Tuning a Minibinder Against DivK

The starting design is a 66-residue minibinder that rests two helices against the polar-differentiation response regulator DivK from Pseudoalteromonas. Every structure here is a computer model, and every binding outcome is a prediction drawn from those models, not a measurement.

Target sequence: MCEEQTITPPDLNHLSILIAEDNALNTVIIKAMMEATNATLHFVTNGADAVEQFTALSPDLILMDIQIPKMDGMEACRRIKSENADVPIIAITANMMKNDVLNYHRIGFNSHIAKPIDKNVLYKTLKGFVDNSNVLDD

Starting binder: PADDYSEEELKEILRRGEALGRRMKAEGKVKSDNGVDLVAQYYAEAFVKPGDEAEAERLMEERFAQ

Co-folded model of the target and the binder:
């Protein structure tokens, strides 16, 4: 018996999404997955640029890779949340230990996605935030 | 490192990883299309770090040999 779970990319053509990732390969992977959503995408390579572009662009959602050498993603999340607590920030991380996940929530991340990125998980997570902003499901 | 490669080179490396994953799925070593995508990502990571296609393929065989 073959079980294959596939979620179509959500249609995000009215949204602006900021993506912070310093690894060129991860950027290509994320870009390919996110382009299928039709969202307007903006990429930065460090936390300081993420804060700057958040201020300039007022994105609707942020994907933040926190597995960078300087750990700027955590500080960037704090700074962005201090300016706008309502913007959804999704952590992308290889660190899925229970204590790490609790710490991401404490800092202000709204959700997290494990690396390597499962695009079904990515699309399901994005749909959850979009549905809350457009239509109440419950 | 991934920075030594253009975007087009990285896309090609990912395509090679996907092809390997599809071959491994046909052989029963990978069980799903999500598994093929995971092979592609791990393959590309191994490829860019040492920059050696043969090593990347060997690591995928070891990781997914069940």
């Amino acid at each position: 018996m073959c079980e294959e779970q596939t979620i179509t990319p959500p249609d995000l053509n009215h949204l602006s999404i900021l993506i912070a990732e310093d690894n060129a390969l991860n950027t290509v992977i994320i870009k390919a997955m996110m382009e299928a959503t039709n969202a307007t995408l903006h990429f930065v390579t460090n936390g300081a640029d993420a804060v700057e572009q958040f201020t300039a662009l007022s994105p609707d959602l942020i994907l933040m890779d926190i597995q960078i050498p300087k750990m700027d993603g955590m500080e960037a999340c704090r700074r962005i949340k201090s300016e706008n607590a309502d913007v959804p920030i999704i952590a992308i991380t290889a660190n899925m230990m229970k204590n790490d996940v609790l710490n991401y929530h404490r800092i202000g991340f709204n959700s997290h996605i494990a690396k390597p990125i499962d695009k079904n998980v990515l699309y399901k997570t994005l749909k959850g935030f979009v549905d809350n902003s457009n239509v109440l499901d419950d | 490192p991934a920075d030594d490669y253009s975007e087009e080179e990285l896309k090609e490396i990912l395509r090679r990883g996907e092809a390997l994953g599809r071959r491994m799925k046909a052989e029963g070593k990978v069980k799903s299309d999500n598994g093929v995508d995971l092979v592609a990502q791990y393959y590309a990571e191994a490829f860019v770090k040492p920059g050696d296609e043969a090593e990347a393929e060997r690591l995928m065989e070891e990781r997914f040999a069940q």

On the binder's first helix, L10 and L14 cover a hydrophobic patch formed by target A24, L25, V28 and I29, while E7 makes a salt bridge with target K31. On the second helix, Q41 lies against target I29 and P116 and hydrogen bonds to the backbone of target I117. Binder L38 and Y42 also meet P116, and A2, A44 and E45 gather around target L25. Binder N34 hydrogen bonds to target N120, and D33 sits near the like-charged target E4.

Each variant mutates the template, meaning the best design so far, and is compared with it.

What happens when the binder takes L10R and N34D? The pair is predicted to be strongly deleterious. No reliable bound arrangement emerges, so the new contacts are unknown. L10 lay against target A24, L25 and V28, an oily surface that probably suits a charged arginine poorly, but the change at N34 may share the blame.

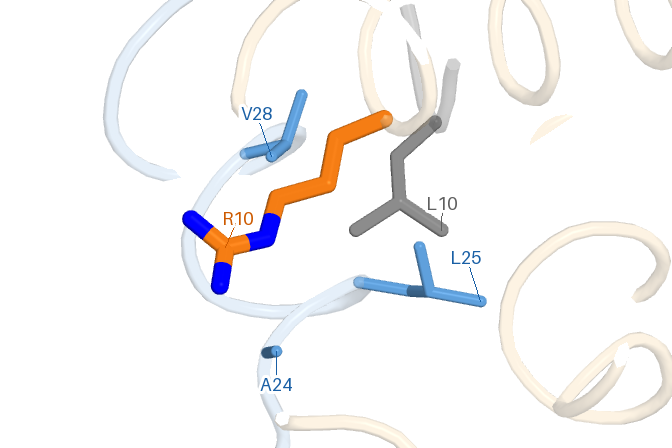
Binder mutation L10R near target A24, L25 and V28, with the old side chain in gray, the new one in orange and target residues in blue. Only one of the repeated predictions is pictured each time, with dashes for its possible hydrogen bonds; some don't hold up in repeat predictions, and the text doesn't count them.

How do D37I and E45R fare? They are expected to hurt. Binder position 37, previously without a steady partner, now leans on target K119. However, where E45 rested on target L25, arginine only grazes L25 and N26. The looser cover on L25 may outweigh the gain.

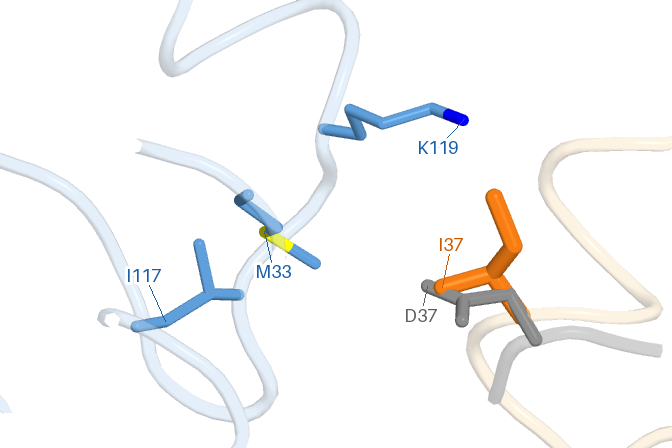
Binder mutation D37I with target M33, I117 and K119.

What about N34E with A44V? A large loss in binding is predicted, and the model cannot place the binder with confidence. Glutamate adds length and charge to a residue that hydrogen bonded to target N120, while valine adds bulk where alanine met target L25. Either could be responsible.

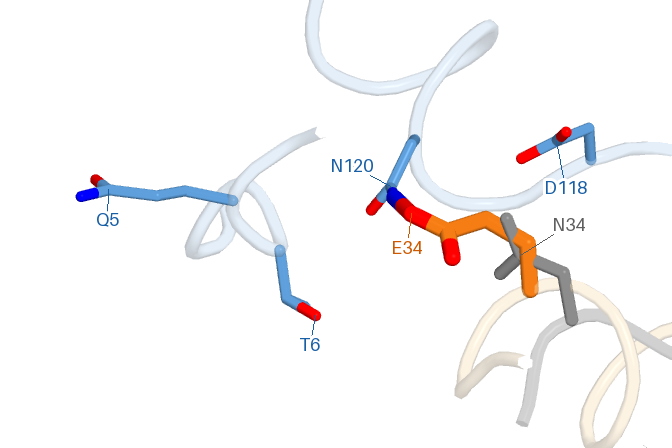
Binder mutation N34E with target Q5, T6, D118 and N120.

What follows from K31S and Y42Q? This combination is predicted to be beneficial and becomes the template. Binder position 31, in a loop, has no lasting target contact before or after. Q42 rests on target P116 as tyrosine did, so that contact does not seem to need an aromatic ring, though neither mutation can claim the gain alone. In the new template, binder N34 hydrogen bonds to target D118, and Q41 also nestles against I117.

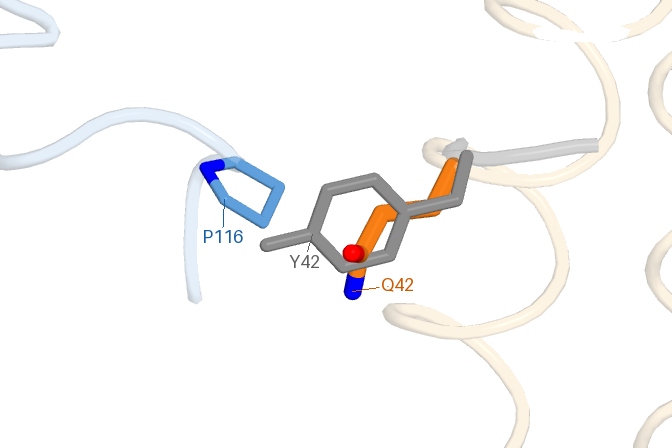
Binder mutation Y42Q beside target P116.

Do L14M and N34G change the picture? The prediction is that they are deleterious. Methionine keeps leucine's contacts with target L25 and I29, but glycine has no side chain to bond with target D118 and merely brushes target E4. Binder Q42 also leaves P116. The missing hydrogen bond is a plausible cause.

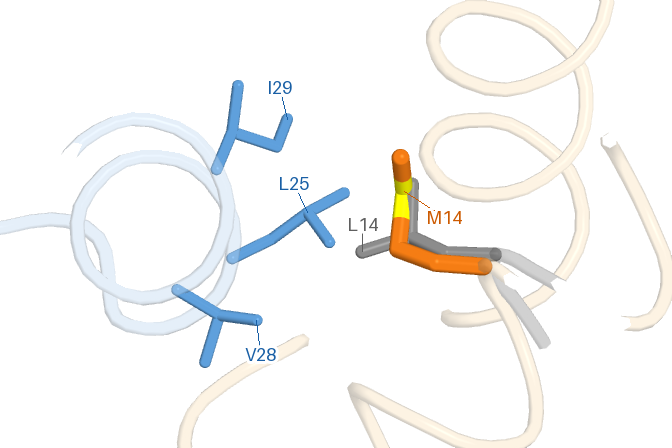
Binder mutation L14M with target L25, V28 and I29.

How does the template respond to L10W and N34R? These are expected to hurt badly. Tryptophan still meets target L25 and V28 but loses A24. Arginine lies against target D118 and forms a salt bridge with it, while binder Q42 loses P116. The larger side chains may disturb the overall fit more than the charge pairing can repay.

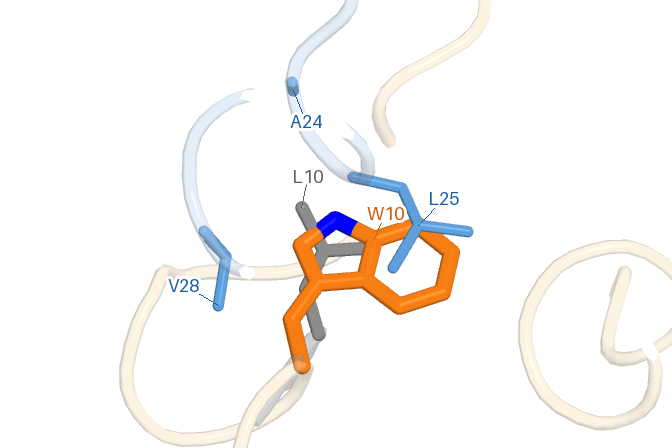
Binder mutation L10W with target A24, L25 and V28.

What does Q41M do by itself? It is predicted to be deleterious. Methionine retains target I29 but gives up P116, I117 and the hydrogen bond to the I117 backbone. Binder Q42 slips off P116 too, and a new salt bridge between binder D37 and target K119 does not compensate. Glutamine's amide, which methionine lacks, appears to anchor this helix to the target loop.

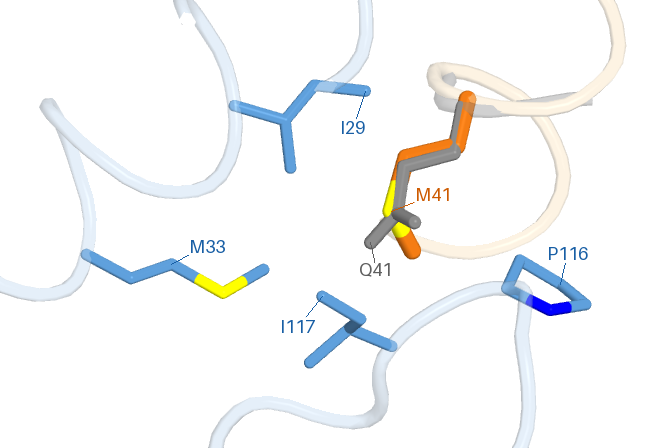
Binder mutation Q41M with target I29, M33, P116 and I117.

Where do N34D and D37Y lead? They are expected to hurt considerably. Binder position 34 shifts its hydrogen bond from target D118 to N120, perhaps because the two aspartates repel. Tyrosine settles on target M33, which D37 only skimmed, but that added contact does not rescue the variant.

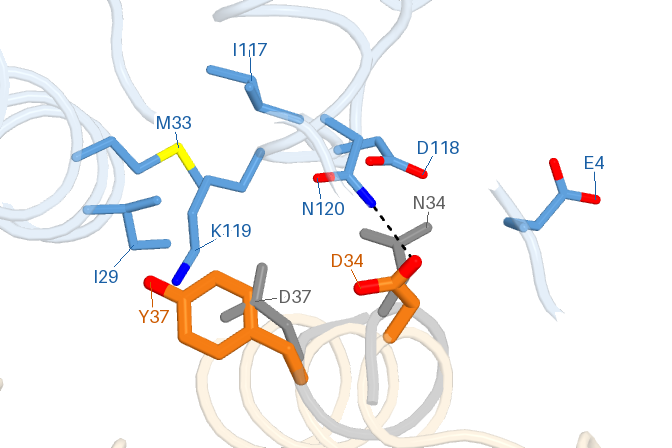
Binder mutations N34D and D37Y with target residues including M33, D118, K119 and N120.

And Q41R alone? The mutation is predicted to be severely deleterious, leaving no trustworthy model of the complex. Arginine can donate hydrogen bonds, but it is probably too long and too charged for glutamine's place among target I29, P116 and I117.

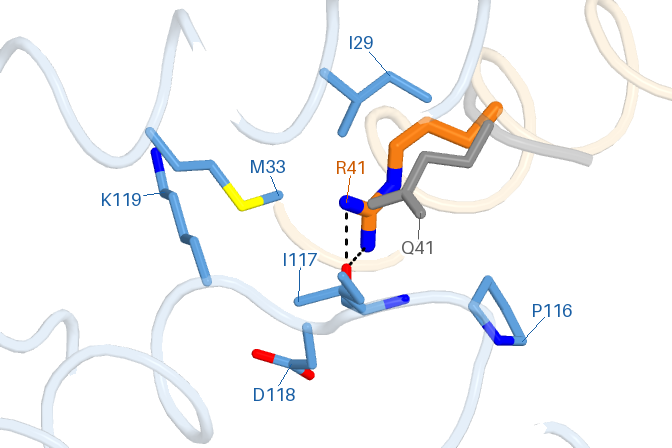
Binder mutation Q41R with target residues including I29, P116 and I117.

What comes of Q41L together with Q42L? They are expected to hurt greatly, and the binder's placement is again uncertain. Leucine might seem suited to target I29 and P116, but its side chain cannot hydrogen bond to the I117 backbone. That fits the methionine result, although Q42L may contribute.

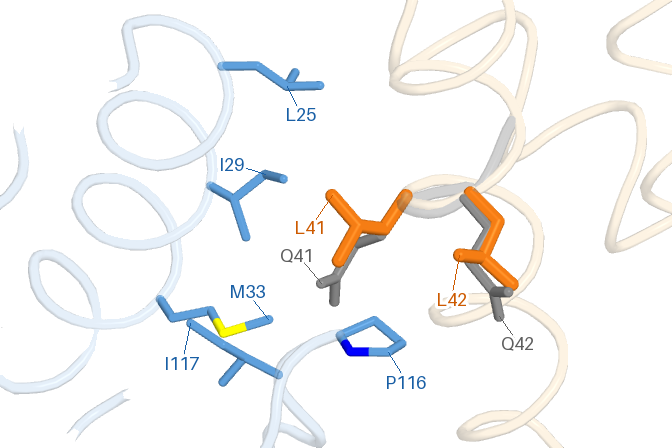
Binder mutations Q41L and Q42L, laid onto the template's pose, with target residues including I29, P116 and I117.

How do E7Q and N34S compare with the template? The pair is predicted to be deleterious. Neutral Q7 gives up the salt bridge with target K31 and rests on V28. The shorter S34 hydrogen bonds to target N120 in place of D118, and binder Q42 loses P116. Any of these shifts could account for the cost.

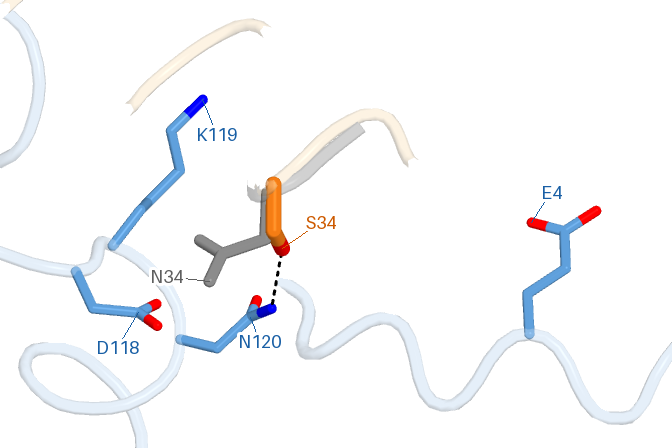
Binder mutation N34S with target E4, D118, K119 and N120.

What is the effect of P1S and P50I? They are expected to help, and both are carried into the template. These binder loop positions make no steady contact with the target before or after, so the contacts do not explain the gain.

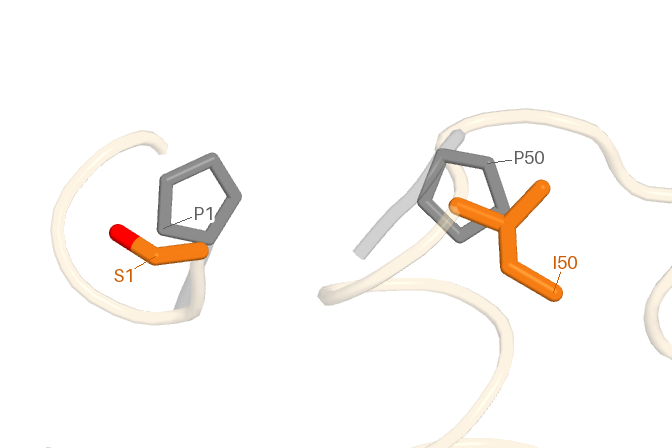
Binder mutations P1S and P50I, with no target residue close enough to be drawn.

What if the binder takes L14V? The mutation is predicted to be roughly neutral and is not kept. L14 sat against target L25, V28 and I29, whereas the shorter valine only skims L25 and I29. Binder V48 now reaches L25, which may offset the loss.

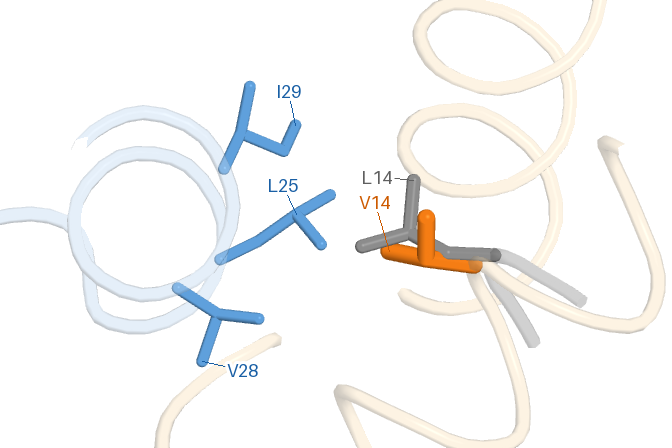
Binder mutation L14V with target L25, V28 and I29.

How does G51P turn out? It is predicted to be beneficial and joins the template. Neither glycine nor proline holds a contact with the target from this binder loop. Proline restricts backbone motion and may steady the fold, but that is only an inference.

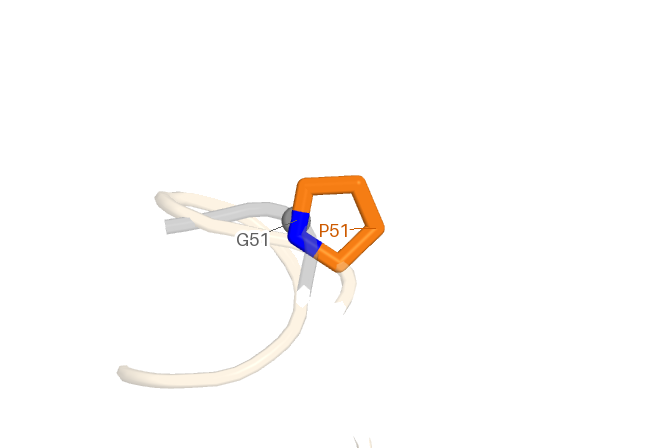
Binder mutation G51P, with no target residue near enough to appear.

What do D37H and L38Q bring? Together they are expected to hurt substantially. Histidine reaches target M33 and hydrogen bonds to the I117 backbone, and Q38 still meets target P116. The contacts give no clear reason for the drop, though polar glutamine may cover the proline ring less well than leucine.

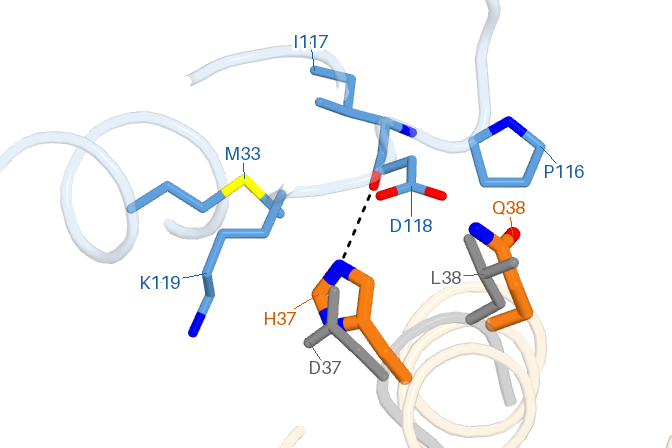
Binder mutations D37H and L38Q with target residues including M33, P116 and I117.

What results from K11T and A44V? This variant is predicted to be highly deleterious. Binder position 11 only grazes target V28 either way. V44 stays on target L25, but binder L10 and L14 both lose L25, and Q41 loses P116. Binder E7 gains packing against target K31 and D37 a salt bridge with target K119, without making up the difference. Valine may wedge the helices away from the target, consistent with the earlier A44V variant, though it is never tried alone.

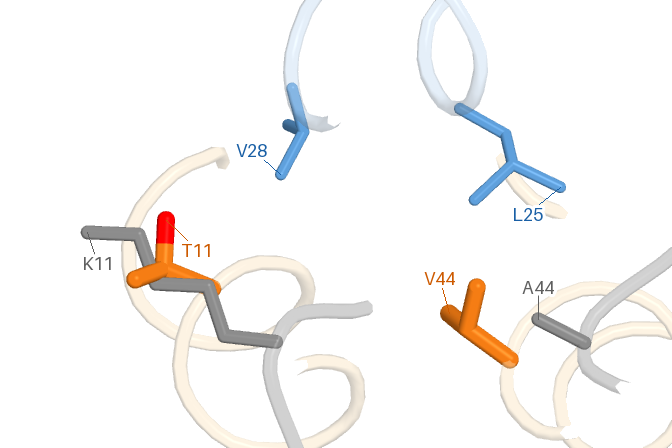
Binder mutations A44V and K11T with target L25 and V28.

The best design carries P1S, K31S, Y42Q, P50I and G51P. It is predicted to bind far better than the start, with a confidently modeled interface.

Final binder: SADDYSEEELKEILRRGEALGRRMKAEGKVSSDNGVDLVAQQYAEAFVKIPDEAEAERLMEERFAQ

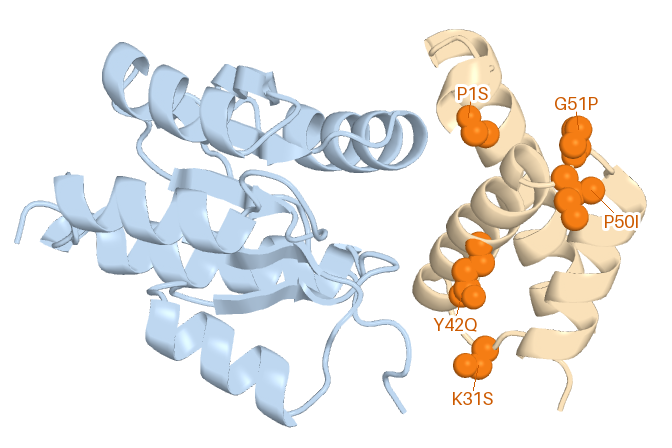
The final complex, with the target in pale blue, the binder in pale orange and side chains that differ from the start as orange spheres.

The predictions favor a binder that covers the target's A24, L25, V28 and I29 patch with moderately sized hydrophobic residues: leucine at binder position 10, leucine or valine at 14, and a small alanine at 44, with A2 and E45 alongside. At the target's P116 to D118 loop, they most clearly favor glutamine at binder position 41, bonded to the I117 backbone and flanked by L38 and Q42. They also favor asparagine at 34 for target D118 and glutamate at 7 for target K31.

The models disfavor replacing Q41. With less certainty, since these mutations all come in pairs, they also disfavor replacing N34, adding charge or bulk at 10, enlarging 44, and putting larger residues at 37. New contacts do not by themselves bring a predicted gain, and the favored variants preserve the core interface while mostly changing binder loops away from the target.